The target is high-potential iron-sulfur protein, a small electron carrier from Pseudomonadota. The site combines a largely nonpolar helical stretch with several loop segments, one running to the end of the chain.

Target sequence: MNNINRRNFFKISAGAVIGMTVGGVSLRAFAAEPVKLDDPLAAAMKYTHKSEKADQKCANCNLIQGEDGQEWRPCAIFPGKLVAAEGWCSAWVKKV

The starting design is a 63-residue minibinder that meets the site with two helices: SSPKEEIVRIPSRKIEEIIREVREEIRKISGSGEEAEKKRREGEEVIRLLKEIKPRVKRAILN

All structures and changes in binding described here come from computation, with no experimental measurement. Each mutant is made from the best design so far, called the current lead, and is compared with it.

Problem: The binder's Glu42 lies in its second helix. What happens when E42A cuts it down to alanine?

Solution: E42A brings a large predicted loss. Glu42 has no steady contact with the target, yet the mutant cannot be placed reliably on the site. The contacts do not explain this, and the starting design remains the current lead.

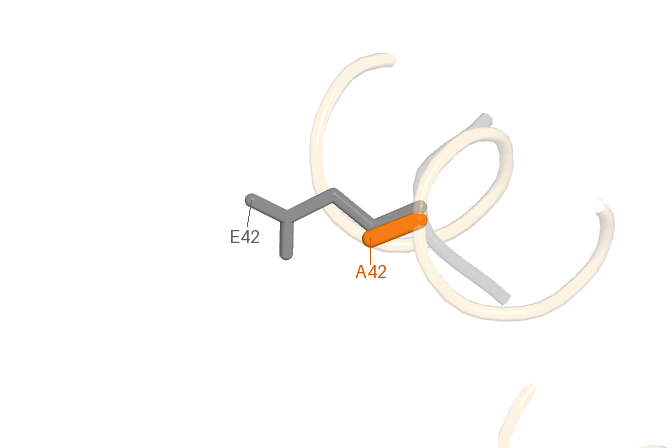
E42A, with the old side chain gray and the new one orange; target residues, blue in these close-ups, are too distant to appear here. Throughout, dashed lines are the polar contacts of just the one model drawn; the description keeps to bonds found in a majority of the models.

Problem: In the binder's first helix, Ile18 rests against target Ala44 and Met45. How does the smaller, more polar side chain of I18T fare?

Solution: Predicted binding is much stronger, and I18T enters the current lead. Threonine keeps both contacts while the surroundings adjust: binder Val46 gains target Pro40, binder Leu50 trades target Ala44 for Met45, and binder Lys14 loses a hydrogen bond to the backbone of target Trp92. A smaller residue may let the binder settle better against the target's helix.

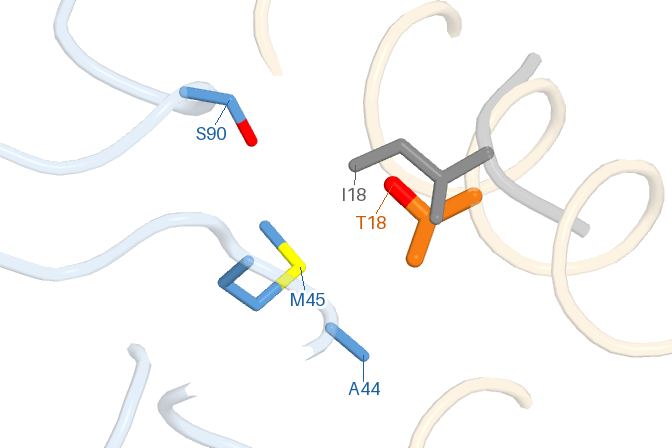
I18T beside target Ala44, Met45 and Ser90.

Problem: With Thr18 now in the binder, what does E42A do?

Solution: The predicted effect is again strongly negative. In the current lead, Glu42 leans on target Pro40; with alanine, no dependable bound arrangement emerges. Since the change also hurt when that contact was absent, glutamate may contribute through its charge or by supporting the binder's fold.

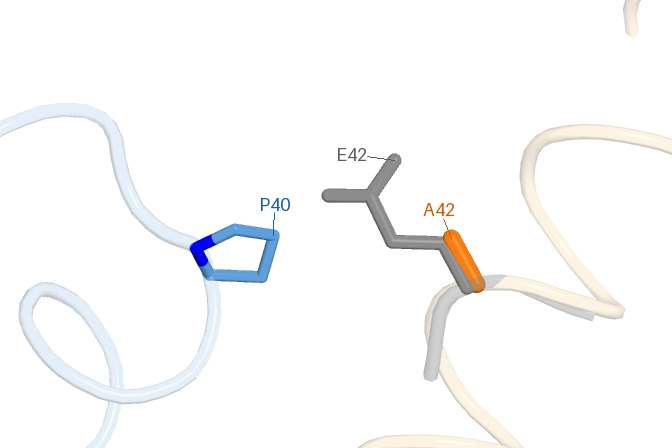
E42A near target Pro40, overlaid on the earlier pose.

Problem: Binder Ile53, in the second helix, sits against target Leu41 and Ile77. What follows from introducing a ring with I53Y?

Solution: I53Y comes out far behind in the prediction. Isoleucine matches its two aliphatic partners, whereas the mutant has no well-defined position on the target. Tyrosine's rigid ring and polar tip are probably hard to accommodate there.

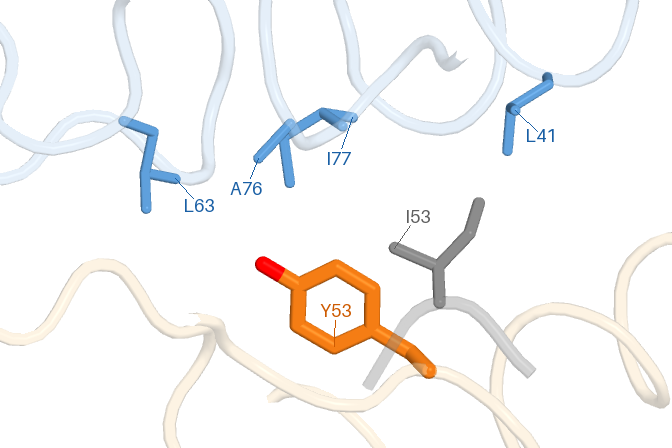
I53Y overlaid on the earlier pose, among target Leu41, Leu63, Ala76 and Ile77.

Problem: P3E puts a negative charge near the start of the binder's first helix. Does it matter?

Solution: P3E gives a predicted gain and is carried forward. Pro3 has no lasting target contact, but glutamate forms a salt bridge with target Lys94 and lies against target Val96. Its reach and charge appear to extend the interface along the target's tail.

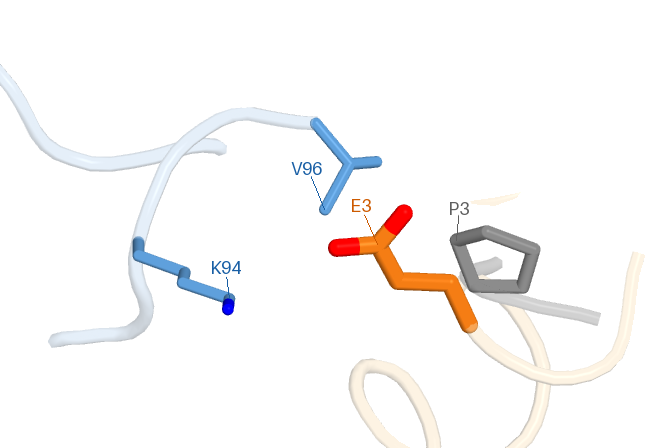
P3E with target Lys94 and Val96.

Problem: Binder Leu50, in the second helix, contacts target Leu41 and Met45. How does the nonpolar exchange L50M turn out?

Solution: L50M is predicted to weaken binding greatly. Methionine touches the same target residues, so the contacts alone offer no explanation. Perhaps branched leucine fills the space better than a flexible, unbranched chain.

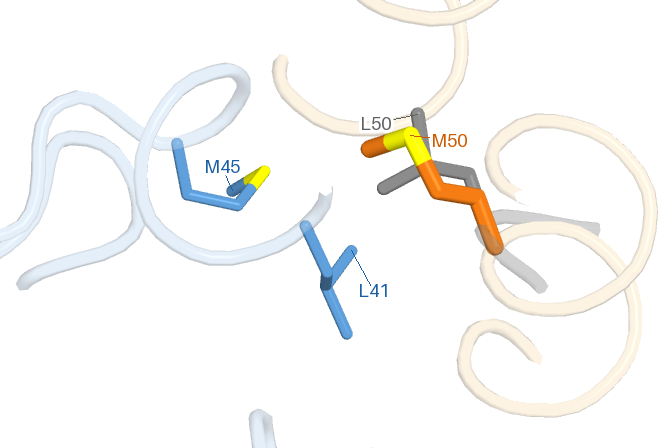
L50M against target Leu41 and Met45.

Problem: One helical turn earlier, binder Val46 meets target Pro40 and Leu41. What does V46Y do?

Solution: The predicted loss is large. Valine fits compactly against the target's helix, while the tyrosine mutant finds no convincing placement. The ring likely needs more room than this close approach allows.

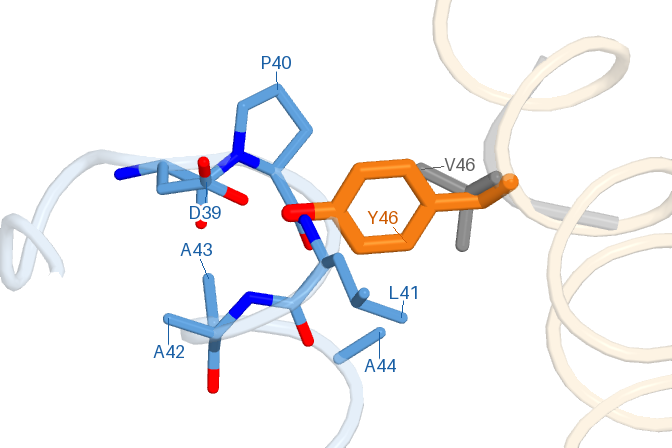
V46Y overlaid on the earlier pose, alongside target Asp39 through Ala44.

Problem: Late in the binder's second helix, Arg56 only grazes target Ala76 and Pro79. How does R56Y compare?

Solution: Predicted binding is weaker. Tyrosine makes fuller contact with both residues, and binder Ile7, Pro11 and Val57 pick up target Asn62, Leu63 and Ala76, respectively. However, the salt bridge from binder Glu3 to target Lys94 disappears. The added packing apparently fails to make up for losing that pairing or arginine's own charge.

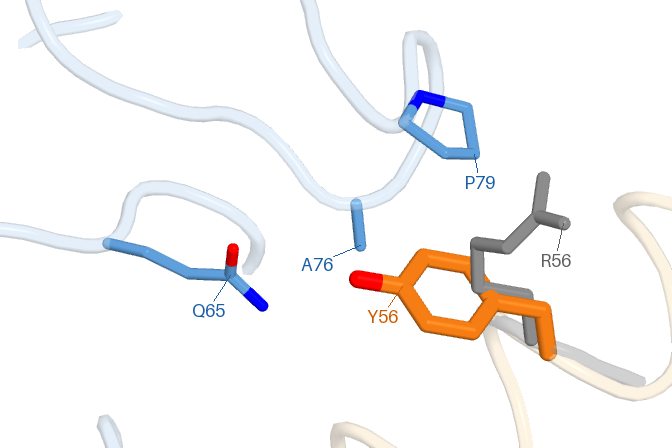
R56Y with target Gln65, Ala76 and Pro79.

Problem: What if R56E reverses the charge at the same binder position?

Solution: R56E falls far behind in the prediction. Glutamate loses arginine's light contacts and the binder shifts. Binder Ile10 and Pro11 gain target Leu63 and Ala91, respectively, but binder Glu3 loses its salt bridge and binder Ile7 leaves target Val93 and Lys94. Together, the two replacements suggest a preference for positive charge here, although arginine has no salt bridge to the target.

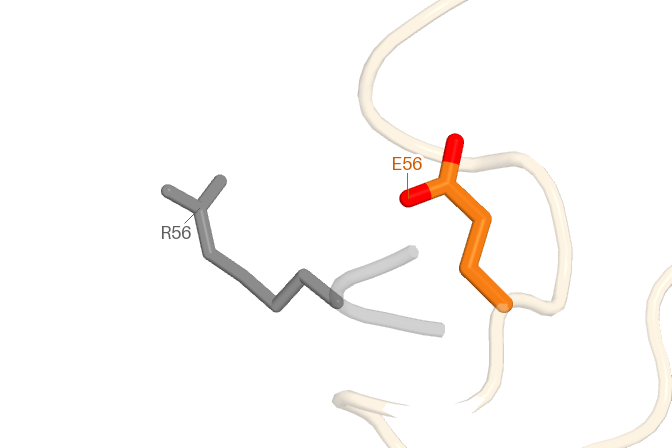
R56E, with no target residue near enough to be drawn.

Problem: Binder Ile10, in the first helix, lies on target Val93. What comes of moving its branch point with I10L?

Solution: The predicted effect is negative. Leucine only brushes Val93, and new contacts from binder Pro11 to target Leu63 and binder Val57 to target Ala76 do not compensate. Branching next to the backbone may put bulk where Val93 can meet it.

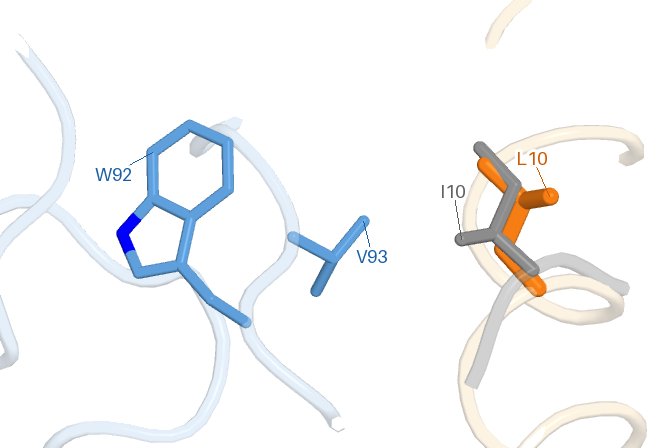
I10L beside target Trp92 and Val93.

Problem: The neighboring binder residue, Pro11, also rests on target Val93. How does P11A fare?

Solution: P11A is predicted to strengthen binding and joins I18T/P3E in the current lead. Alanine hardly reaches Val93, but binder Lys14 regains its hydrogen bond to the backbone of target Trp92. The gain comes even though binder Glu3 loses its salt bridge and binder Leu50 parts from target Met45. Proline disrupts helical hydrogen bonding, so removing it may relax the first helix and position Lys14 better.

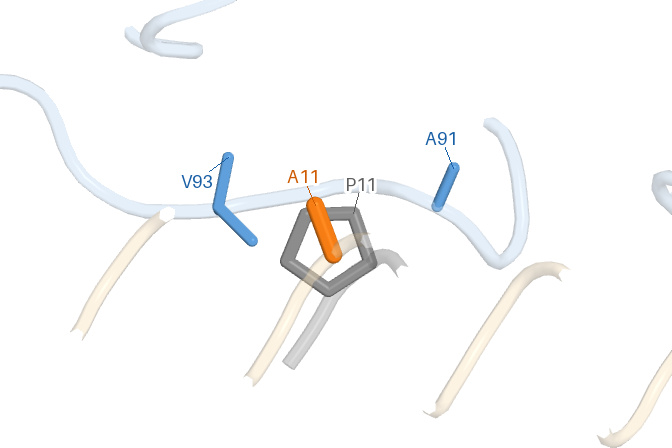
P11A near target Ala91 and Val93.

Problem: T18L places a larger, nonpolar residue at binder position 18, facing the target's helix. What is the result?

Solution: Predicted binding is much weaker. Threonine touches target Ala44 and Met45, leucine keeps only Met45, and binder Val46 loses target Leu41. With both isoleucine and leucine trailing threonine, this position seems to favor small size, a hydroxyl group, or both.

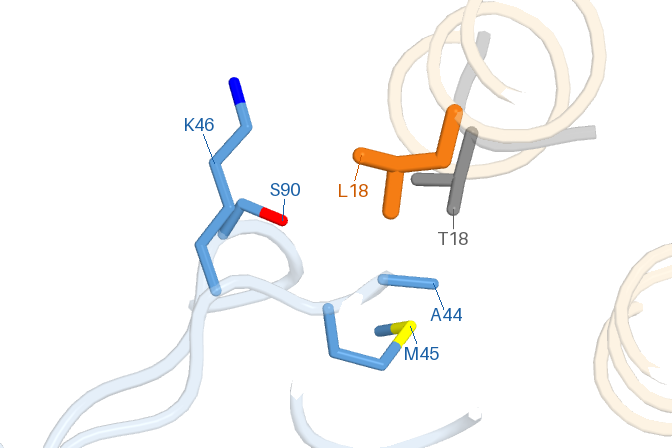
T18L among target Ala44, Met45, Lys46 and Ser90.

Problem: At the end of the binder's second helix, Ile61 contacts target Leu63. What does the longer side chain of I61M bring?

Solution: I61M brings a predicted loss. Methionine keeps Leu63 and also reaches target Asn62, so lost contacts are not the explanation. Holding a flexible chain still may cost more than touching a polar neighbor returns.

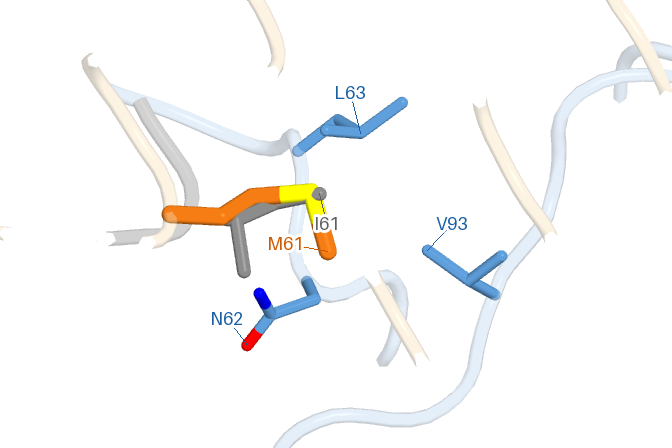
I61M with target Asn62, Leu63 and Val93.

Problem: K14N swaps a long, charged residue in the binder's first helix for a short amide. Which way does the prediction move?

Solution: K14N comes out behind in the prediction. Lysine lies along target Ala91 and hydrogen-bonds to the backbone of target Trp92. Asparagine gives up both and bonds to the backbone of target Ser90 instead, probably because it lacks lysine's reach.

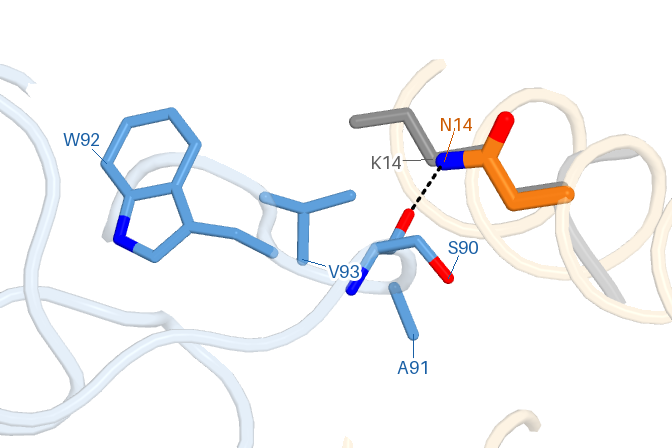
K14N beside target Ser90, Ala91, Trp92 and Val93.

Problem: Early in the first helix, binder Lys4 skims target Val96. What is the effect of K4H?

Solution: Predicted binding is about the same, and the change is not kept. Histidine sits more fully against Val96, but extra contact with the target's last residue seems to count for little.

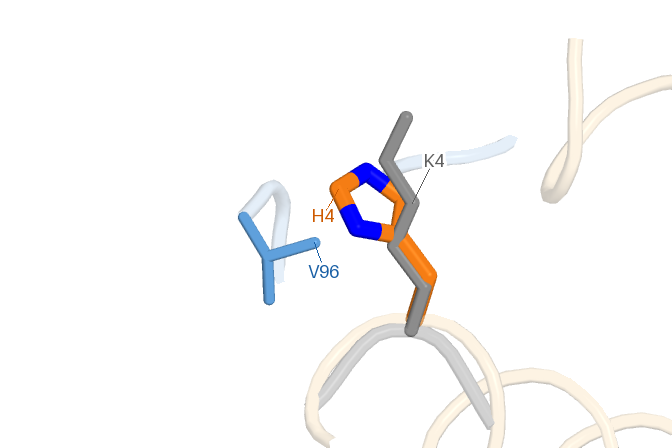
K4H next to target Val96.

Problem: I10V shortens binder Ile10 by one carbon. How does this mutant compare?

Solution: I10V is roughly level in the prediction, so Ile10 stays. Valine preserves the contact with target Val93. Like isoleucine and unlike leucine, it branches next to the backbone, supporting the inference that shape matters more than size here.

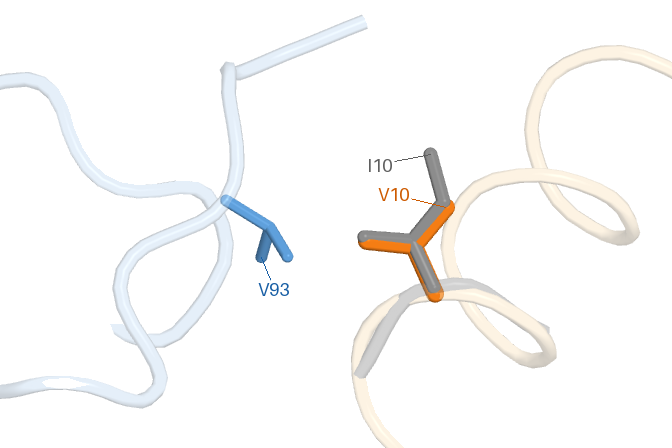
I10V against target Val93.

Problem: Binder Val57, in the second helix, touches target Leu63. What happens when V57I adds a carbon?

Solution: The predicted effect is essentially neutral, and the current lead stands. Isoleucine keeps Leu63 and adds target Ile77, while binder Ile15 gains target Met45. There appears to be room for the extra bulk, with little reward for it.

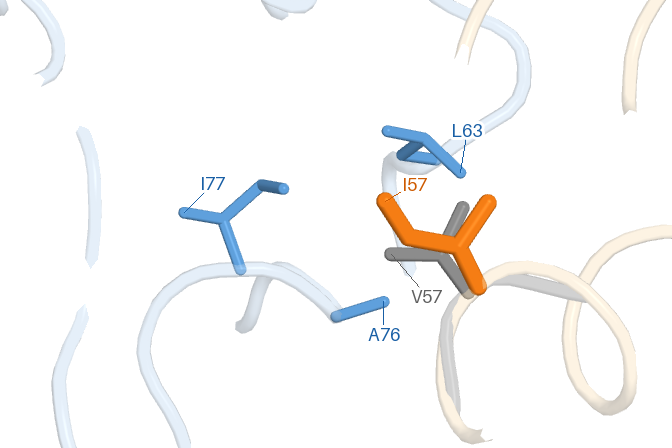
V57I with target Leu63, Ala76 and Ile77.

Problem: How does binder position 14 respond when K14I makes it nonpolar?

Solution: K14I is predicted to weaken binding. Isoleucine contacts target Ser90 and Ala91, but its side chain cannot form lysine's hydrogen bond to target Trp92. Both replacements at this position lose that bond and fall behind, which suggests that it is worth keeping.

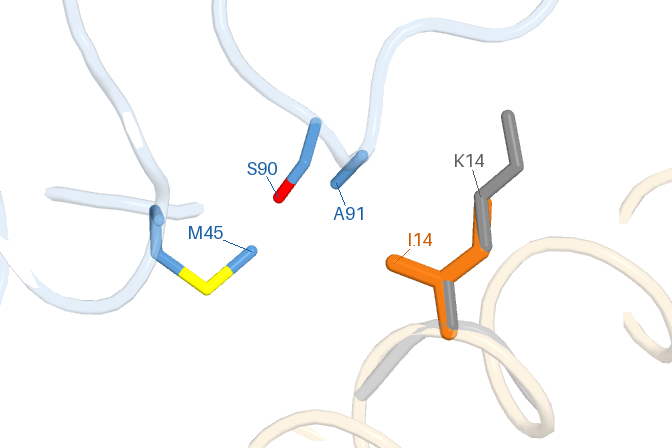
K14I near target Met45, Ser90 and Ala91.

Problem: What does trimming binder Val57 to a methyl group with V57A do?

Solution: Predicted binding is little changed, and Val57 is retained. Valine's firm contact with target Leu63 gives way to faint ones with target Leu63 and Ile77. Meanwhile, binder Leu50 regains target Met45, and binder Arg56 hydrogen-bonds to the backbone of target Ala76. These adjustments may offset the lost packing, or the position may simply contribute little.

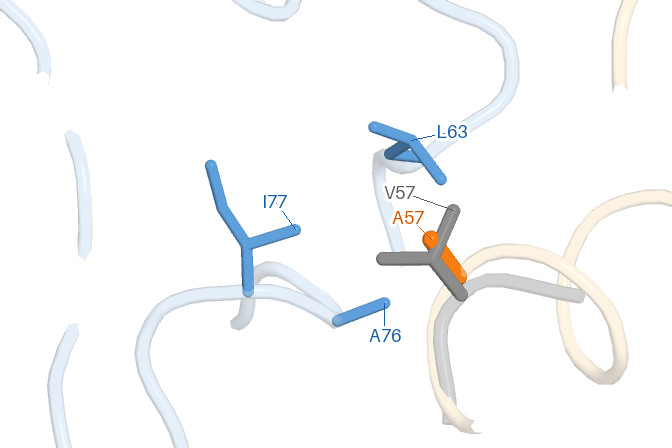
V57A facing target Leu63, Ala76 and Ile77.

The best design overall carries P3E/P11A/I18T. It comes out far ahead of the start in the prediction, and its interface is modelled with confidence.

Final sequence: SSEKEEIVRIASRKIEETIREVREEIRKISGSGEEAEKKRREGEEVIRLLKEIKPRVKRAILN

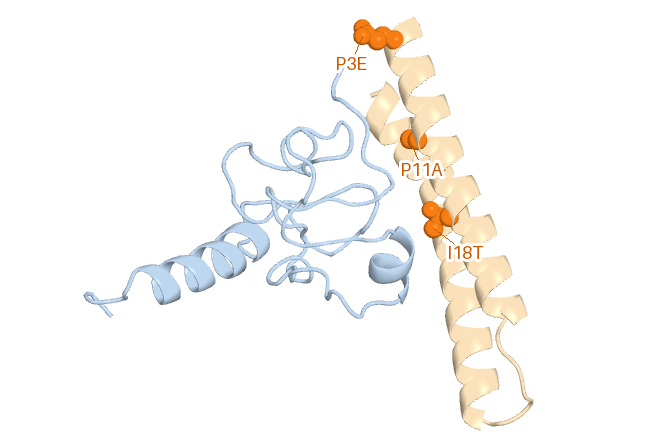
The final complex, with the target pale blue, the binder pale orange and the side chains changed by P3E/P11A/I18T as orange spheres.

Against the target's nonpolar surface of Pro40, Leu41, Leu63 and Ile77, the predictions favor branched aliphatic side chains on the binder's second helix: Val46, Leu50, Ile53 and Ile61. They also favor keeping binder Glu42 beside target Pro40, and binder Arg56 near target Ala76 and Pro79. Binder position 57 accepts alanine, valine or isoleucine.

On the binder's first helix, they favor a small threonine at 18 against target Ala44 and Met45, a lysine at 14 that reaches the backbone of target Trp92, and isoleucine or valine at 10 against target Val93. Alanine at 11 and glutamate at 3 are both preferred to proline. In the final model, binder Ile7 also rests on target Asn62 and the target's tail, and binder Glu21 forms a salt bridge with target Lys46, though neither position is varied.

The predictions disfavor tyrosine at binder positions 46, 53 and 56, methionine at 50 and 61, leucine at 10 and 18, alanine at 42, and glutamate at 56. Additional contacts do not reliably improve predicted binding, and the largest gain comes from making a side chain smaller and more polar.